# Mutating a nanobody against the CS domain of USP19

The nanobody covered a patch of β-strands, with adjoining loops and a short helix, on the CS domain of human ubiquitin carboxyl-terminal hydrolase 19 (USP19).

Target sequence: LAFVKNDSYEKGPDSVVVHVYVKEICRDTSRVLFREQDFTLIFQTRDGNFLRLHPGCGPHTTFRWQVKLRNLIEPEQCTFCFTASRIDICLRKRQSQRWGGLE

Starting nanobody: EVQLVESGGGLVQPGGSLRLSCAASGFTDKLAVIGWFRQAPGQEREFVAWILLIYGDTYYSDSAKGRFTISRDNAKNTVYLQMNSLKPEDTGVYFCAKGRVVTSSRLSVDSWGQGTQVTVSS

This is the structural model for those sequences.
């Protein structure tokens, strides 16, 4: 299991945005999987600061980070984007309600 | 070379059970999923379930939830679909597929098995 620095906020009535602070994601070997009440990030990275936090791991290591969500989402409407400095995840809420927290 | 060989189909009465097997080998993709799809005569292939081979994460169609279980035995390079409480509506050819998840129920399939017939009938 990976430890990743992250934050989140609610964007309007229907969305939650999650930022995951891992650089240099290997796009060909990384993906976010969405289910009705969780998401799972599977990734490889060359981010040296991240790798130093995980002794015995390297750029060939495949990491997994799963978040069990406070409320239901619509998996088919969720998105993710790998940028140079982070991973942006947009969760589409199933019901337009304030969550008050990600988990 | 990717090899996908399905087995375990057959004729079963409503309410019965079958376990399908997919021997899946010949790929090194870390994000590979093995999925099961089914096809009734005159219909398009319909997603049933997938399992992420590296970590075992799974996803099920609405019709499969609660009745079907996908699992893996990595030592045998085999993925199973345990089908319980079978209904006539489950009749069709079941295909094993190798690919990647595009969205929750949609896969980008790069290889298909030949299929195994499941018939649920009195």
């Amino acid at each position: 299991l990976a430890f990743v620095k992250n934050d989140s906020y609610e964007k309007g009535p229907d969305s939650v945005v999650v930022h995951v602070y891992v650089k240099e994601i290997c796009r060909d070997t990384s993906r976010v999987l969405f289910r009705e009440q969780d998401f799972t990030l599977i990734f490889q990275t060359r981010d040296g600061n991240f790798l130093r936090l995980h002794p015995g791991c390297g750029p060939h290591t495949t990491f997994r980070w799963q978040v069990k969500l406070r409320n239901l989402i619509e998996p088919e409407q969720c998105t993710f984007c790998f940028t140079a400095s982070r991973i942006d995840i947009c969760l589409r809420k199933r019901q337009s309600q304030r969550w008050g927290g990600l988990e | 070379e990717v090899q996908l060989v399905e087995s375990g189909g057959g004729l079963v009465q409503p309410g019965g059970s079958l376990r399908l097997s997919c021997a899946a080998s010949g790929f090194t993709d870390k994000l590979a999923v093995i999925g099961w799809f089914r096809q009734a005569p005159g219909q398009e292939r319909e997603f049933v379930a997938w399992i992420l081979l590296i970590y075992g994460d799974t996803y099920y169609s609405d019709s499969a939830k609660g009745r079907f279980t996908i699992s893996r035995d990595n030592a045998k390079n085999t993925v199973y679909l345990q089908m319980n409480s079978l209904k006539p509506e489950d009749t069709g050819v079941y295909f094993c597929a190798k690919g990647r998840v595009v969205t929750s129920s949609r896969l980008s399939v790069d290889s298909w098995g030949q299929g195994t017939q499941v018939t649920v009938s009195s």

On the target, hydrophobic L33 and I42 lay among the strand arginines R31, R35 and R64. Loops supplied D28 to S30, E36 and T62, and the helix supplied P75 and E76. Numbering runs sequentially along each chain and follows no antibody scheme.

All structures and binding outcomes here were predicted, with no affinity measurements behind them. Each design was made from, and compared with, the best one so far, called the reference.

## 1. Y55→Q

Binder Y55, in CDR2, lay against target I42 and R64 and hydrogen-bonded to the T62 backbone. With glutamine, computed binding went down sharply. Q55 kept those partners and the hydrogen bond, suggesting that a flexible polar side chain was a poor substitute for the ring's broad, nonpolar face.

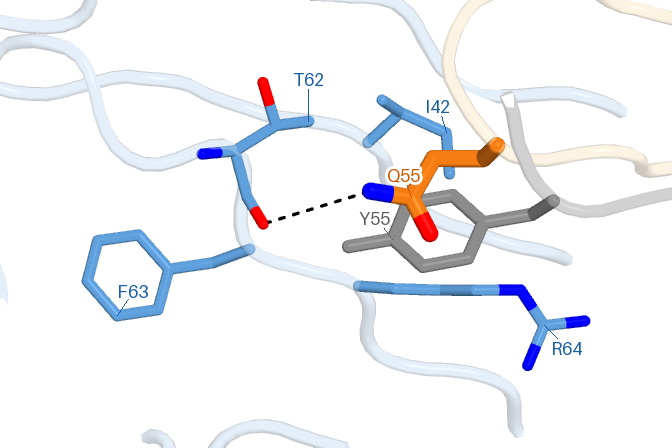
Y55→Q, with the old side chain gray, the new one orange, and target I42, T62, F63 and R64 blue. The close-ups each come from a single predicted structure, whose polar contacts are dashed; only those that persist from model to model count as bonds in the text.

## 2. K30→Q

In CDR1, binder K30 only grazed target T62. The mutation was predicted to improve binding, and this design became the reference. Q30 hydrogen-bonded to T62, so a shorter, neutral amide probably suited this loop better than lysine did.

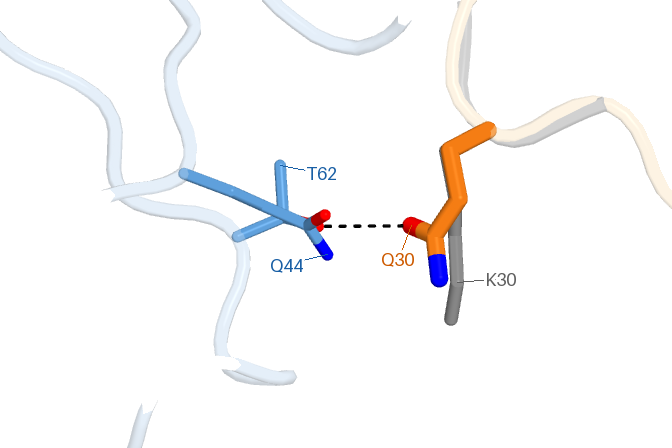
K30→Q beside target Q44 and T62.

## 3. V102→W

Binder V102, in CDR3, bonded to target R31 through its backbone, while its side chain made little contact. Tryptophan was expected to reduce affinity greatly. It rested against R31, but binder L31 lost target S30 and I42, and binder R100 lost its bond to target D28. The bulky ring may have displaced the neighboring loops.

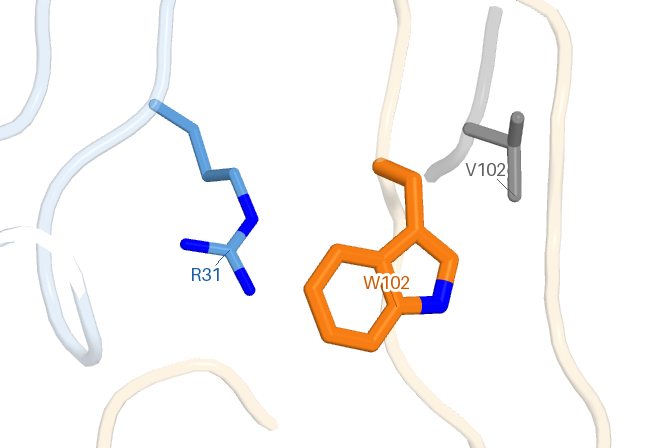
V102→W next to target R31.

## 4. Y55→W

This mutation enlarged the binder ring that touched target I42 and R64 and bonded to the T62 backbone. It was predicted to impair binding. W55 contacted all three without the hydrogen bond, and binder S104 lost its bond to target F34. A larger ring perhaps shifted how the nanobody sat.

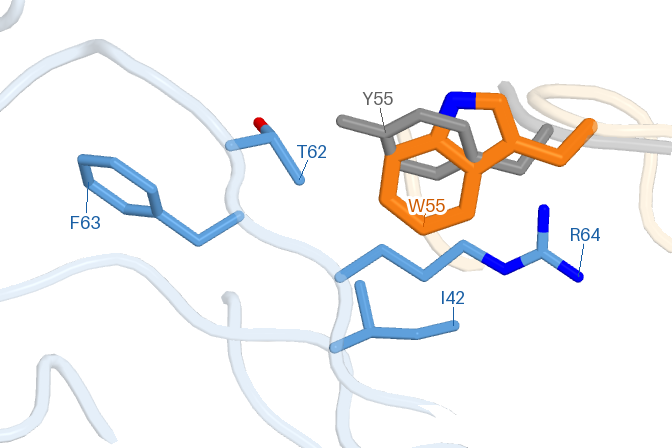
Y55→W among target I42, T62, F63 and R64.

## 5. S104→R

Binder S104, in CDR3, hydrogen-bonded to the backbone of target F34. Arginine was predicted to be severely damaging. The complex could not be modelled reliably, leaving its contacts unknown, though a long side chain plausibly lacked room so near the target backbone.

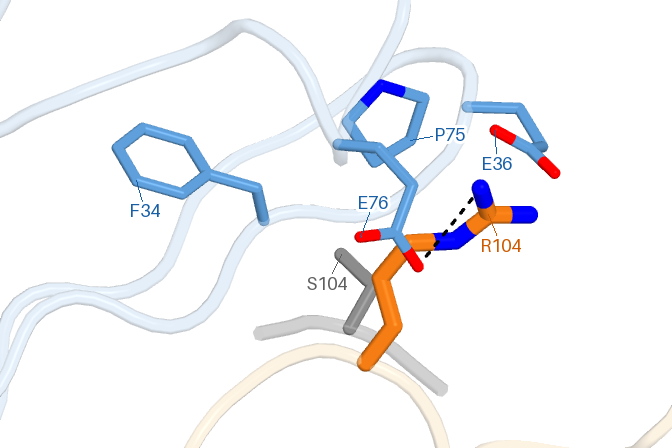
S104→R with target F34, E36, P75 and E76.

## 6. L31→Y

In the reference, binder L31 of CDR1 nestled against target T29, S30, R31 and I42. Computed binding fell steeply with tyrosine. No trustworthy arrangement of the chains emerged, so it is only an inference that the longer, rigid ring overfilled leucine's niche.

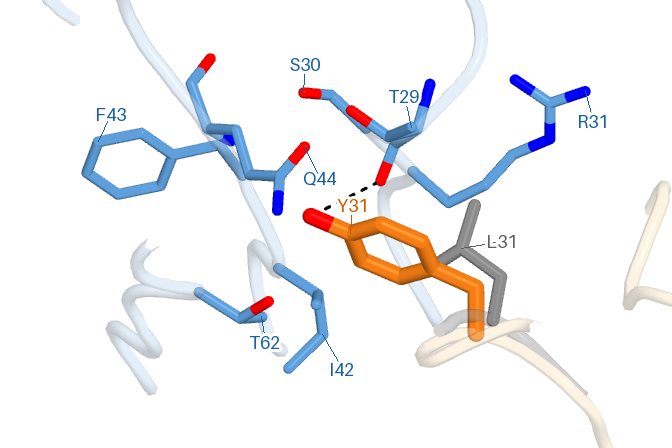
L31→Y near target T29, S30, R31 and I42.

## 7. S104→W

Tryptophan replaced the small binder serine that bonded to the target F34 backbone. A large reduction in affinity was expected. The nanobody's placement was uncertain, as with arginine, and crowding would account for two such different side chains faring alike.

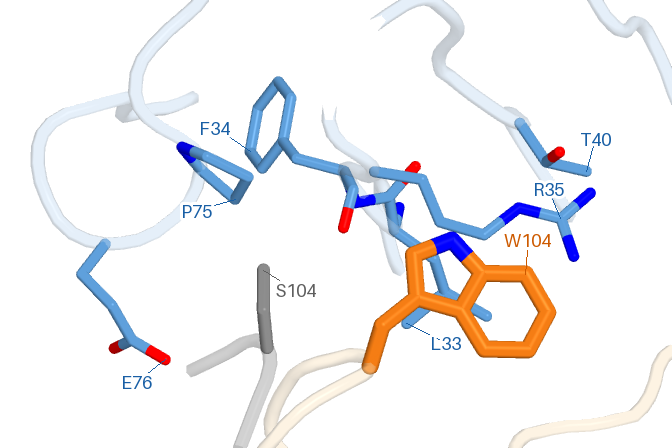
S104→W with target L33, F34, R35, T40, P75 and E76.

## 8. S104→T

Threonine added a methyl group to binder S104 while retaining a hydroxyl, the group that had reached target F34. Computed binding went down. T104 touched target F34 and P75 and bonded to E76, but the bond to F34 disappeared, as did the backbone bond from binder S105 to E76. Even modest branching apparently disturbed this network.

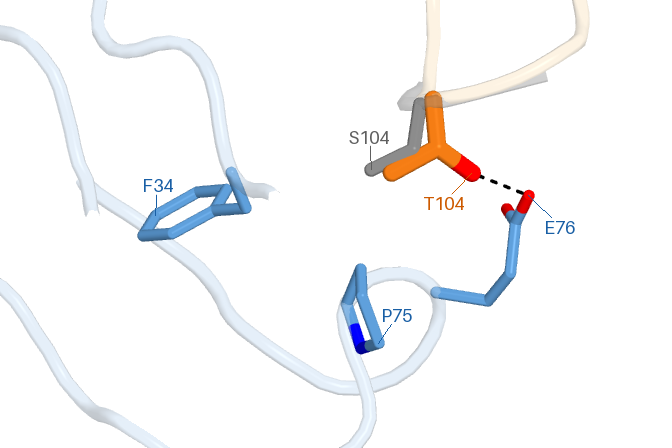
S104→T beside target F34, P75 and E76.

## 9. Y59→D

Binder Y59, in CDR2, leaned on target R35. Aspartate was predicted to impair binding heavily. The model was too uncertain to show whether a salt bridge formed. Aromatic rings often lie along arginine side chains, and an opposite charge here seemingly could not replace that surface.

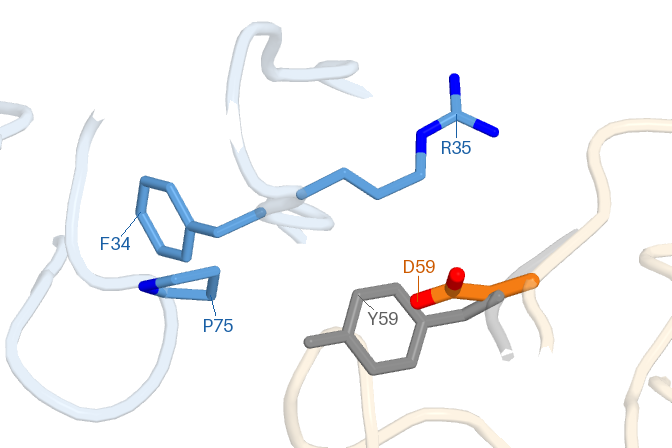
Y59→D with target F34, R35 and P75.

## 10. D57→Y

Binder D57, also in CDR2, formed a salt bridge with target R64. The mutation was expected to reduce affinity substantially. Y57 touched target L33 and R35 and hydrogen-bonded to R35, D38 and T40, while binder L52 lost target I42. The new contacts probably counted for less than the lost charge pair and packing.

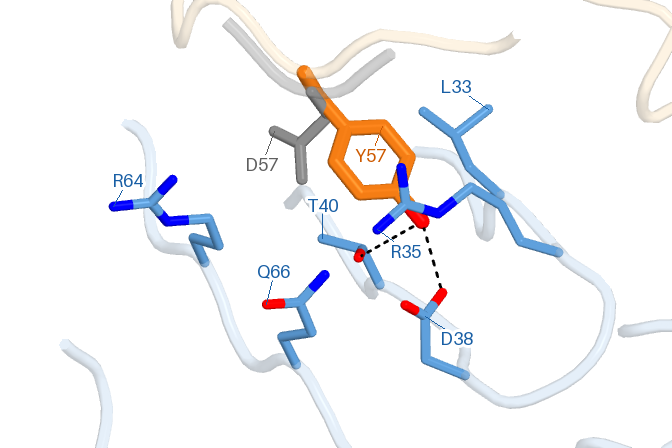
D57→Y among target L33, R35, D38, T40 and R64.

## 11. Y55→F

Phenylalanine removed the hydroxyl linking binder Y55 to the target T62 backbone, leaving the ring that met I42 and R64. This was predicted to be slightly advantageous, and F55 joined Q30 in the reference. F55 lay against I42, T62 and R64. Taken with the glutamine and tryptophan results, this suggested that a ring of suitable size mattered more than the hydrogen bond.

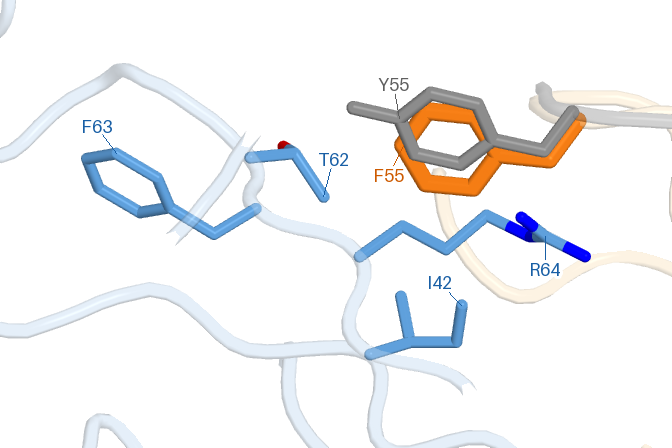
Y55→F with target I42, T62, F63 and R64.

## 12. T103→S

In CDR3, binder T103 hydrogen-bonded to target E76. Serine was predicted to impair binding. S103 kept that bond, so the local contacts did not explain the result. Farther away, binder K65 lost its salt bridge to target E36, although other changes around E36 looked favorable.

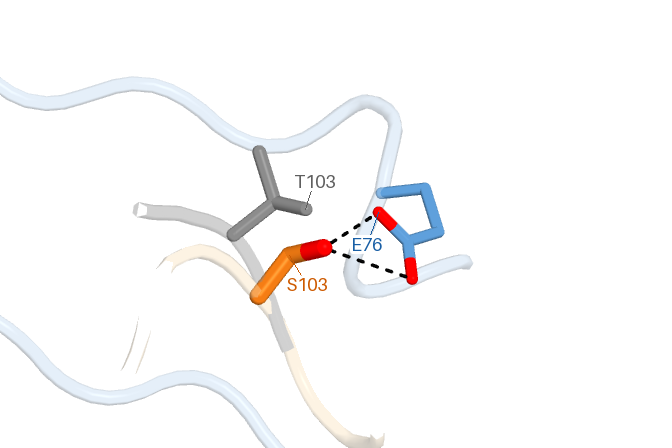
T103→S beside target E76.

## 13. L52→E

Binder L52, in CDR2, made hydrophobic contact with target I42. Glutamate sent computed binding far down. E52 sat against target L33 and I42, where burying a charge was probably costly. Binder L31 and I54 also lost contacts with the target.

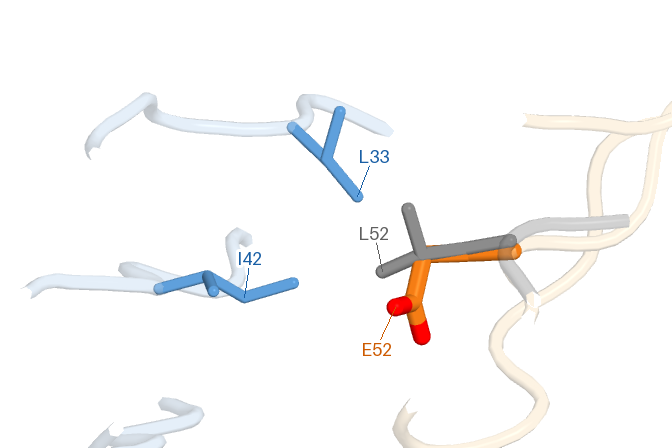
L52→E next to target L33 and I42.

## 14. L107→V

Binder L107, in CDR3, had no lasting contact with the target. Valine was predicted to be tolerated, with binding about unchanged, and the reference kept leucine. V107 likewise made no consistent contact, which probably explained the neutral result despite some rearrangement around CDR1.

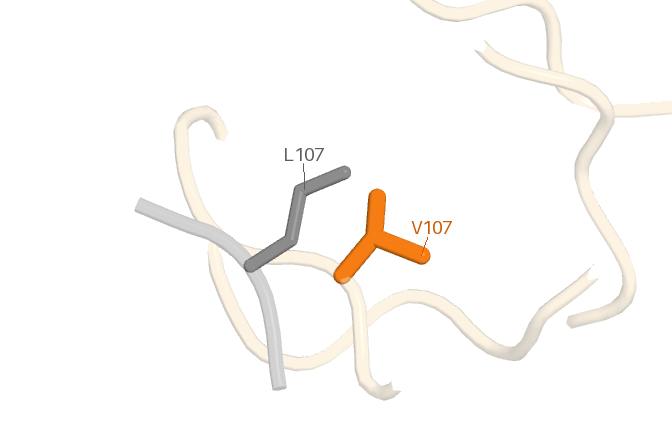
L107→V, with no target residue near enough to be drawn.

## 15. T58→D

Binder T58, in CDR2, hydrogen-bonded through its backbone to target R35. Aspartate was expected to enhance affinity, and the mutation was kept. D58 preserved the backbone bond and added a salt bridge to R35, likely supplying a complementary charge while neighboring binder Y59 stayed against the same arginine.

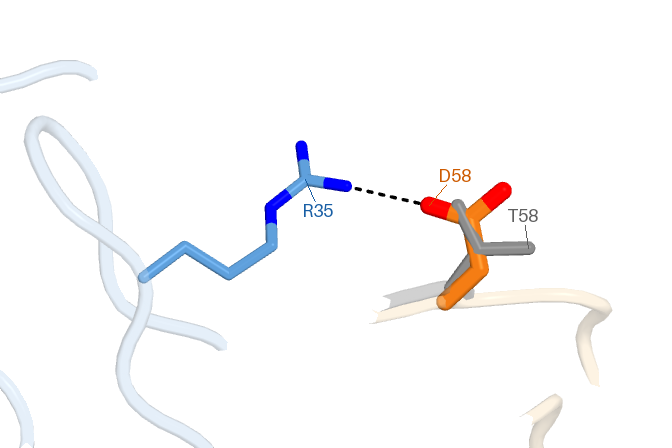
T58→D beside target R35.

## The resulting nanobody

The best design overall was K30→Q/Y55→F/T58→D. Its interface was modelled with confidence, and its computed binding was far above that of the starting nanobody.

Final sequence: EVQLVESGGGLVQPGGSLRLSCAASGFTDQLAVIGWFRQAPGQEREFVAWILLIFGDDYYSDSAKGRFTISRDNAKNTVYLQMNSLKPEDTGVYFCAKGRVVTSSRLSVDSWGQGTQVTVSS

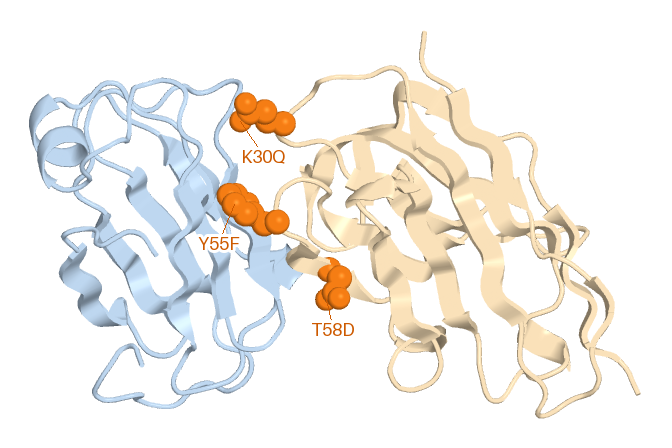
The whole final complex, with the target pale blue, the binder pale orange and the mutated side chains as orange spheres.

## What this target wants from a binder

Around target I42, the predictions favored nonpolar side chains of matching size: leucines at binder positions 31 and 52, and phenylalanine, narrowly ahead of tyrosine, at 55. Binder W50 and V101 covered target L33, though neither was varied.

Facing the target's arginines, they favored aspartates at binder 57 and 58, paired with R64 and R35 respectively, and an aromatic ring at 59 against R35. Neutral polar side chains were preferred at binder Q30 for target T62, T103 for target E76, and S104 for the target F34 backbone. CDR3 also held target R31 through the backbone of V101 and V102, and E76 through S105.

The predictions argued against extra bulk at binder 31, 55, 102 and 104, an acid at 52 or 59, glutamine at 55, and trimming T103 to serine. They also disfavored trading the D57 salt bridge for a wider spread of contacts, and rewarded modest mutations that left the existing packing and charge pairs in place.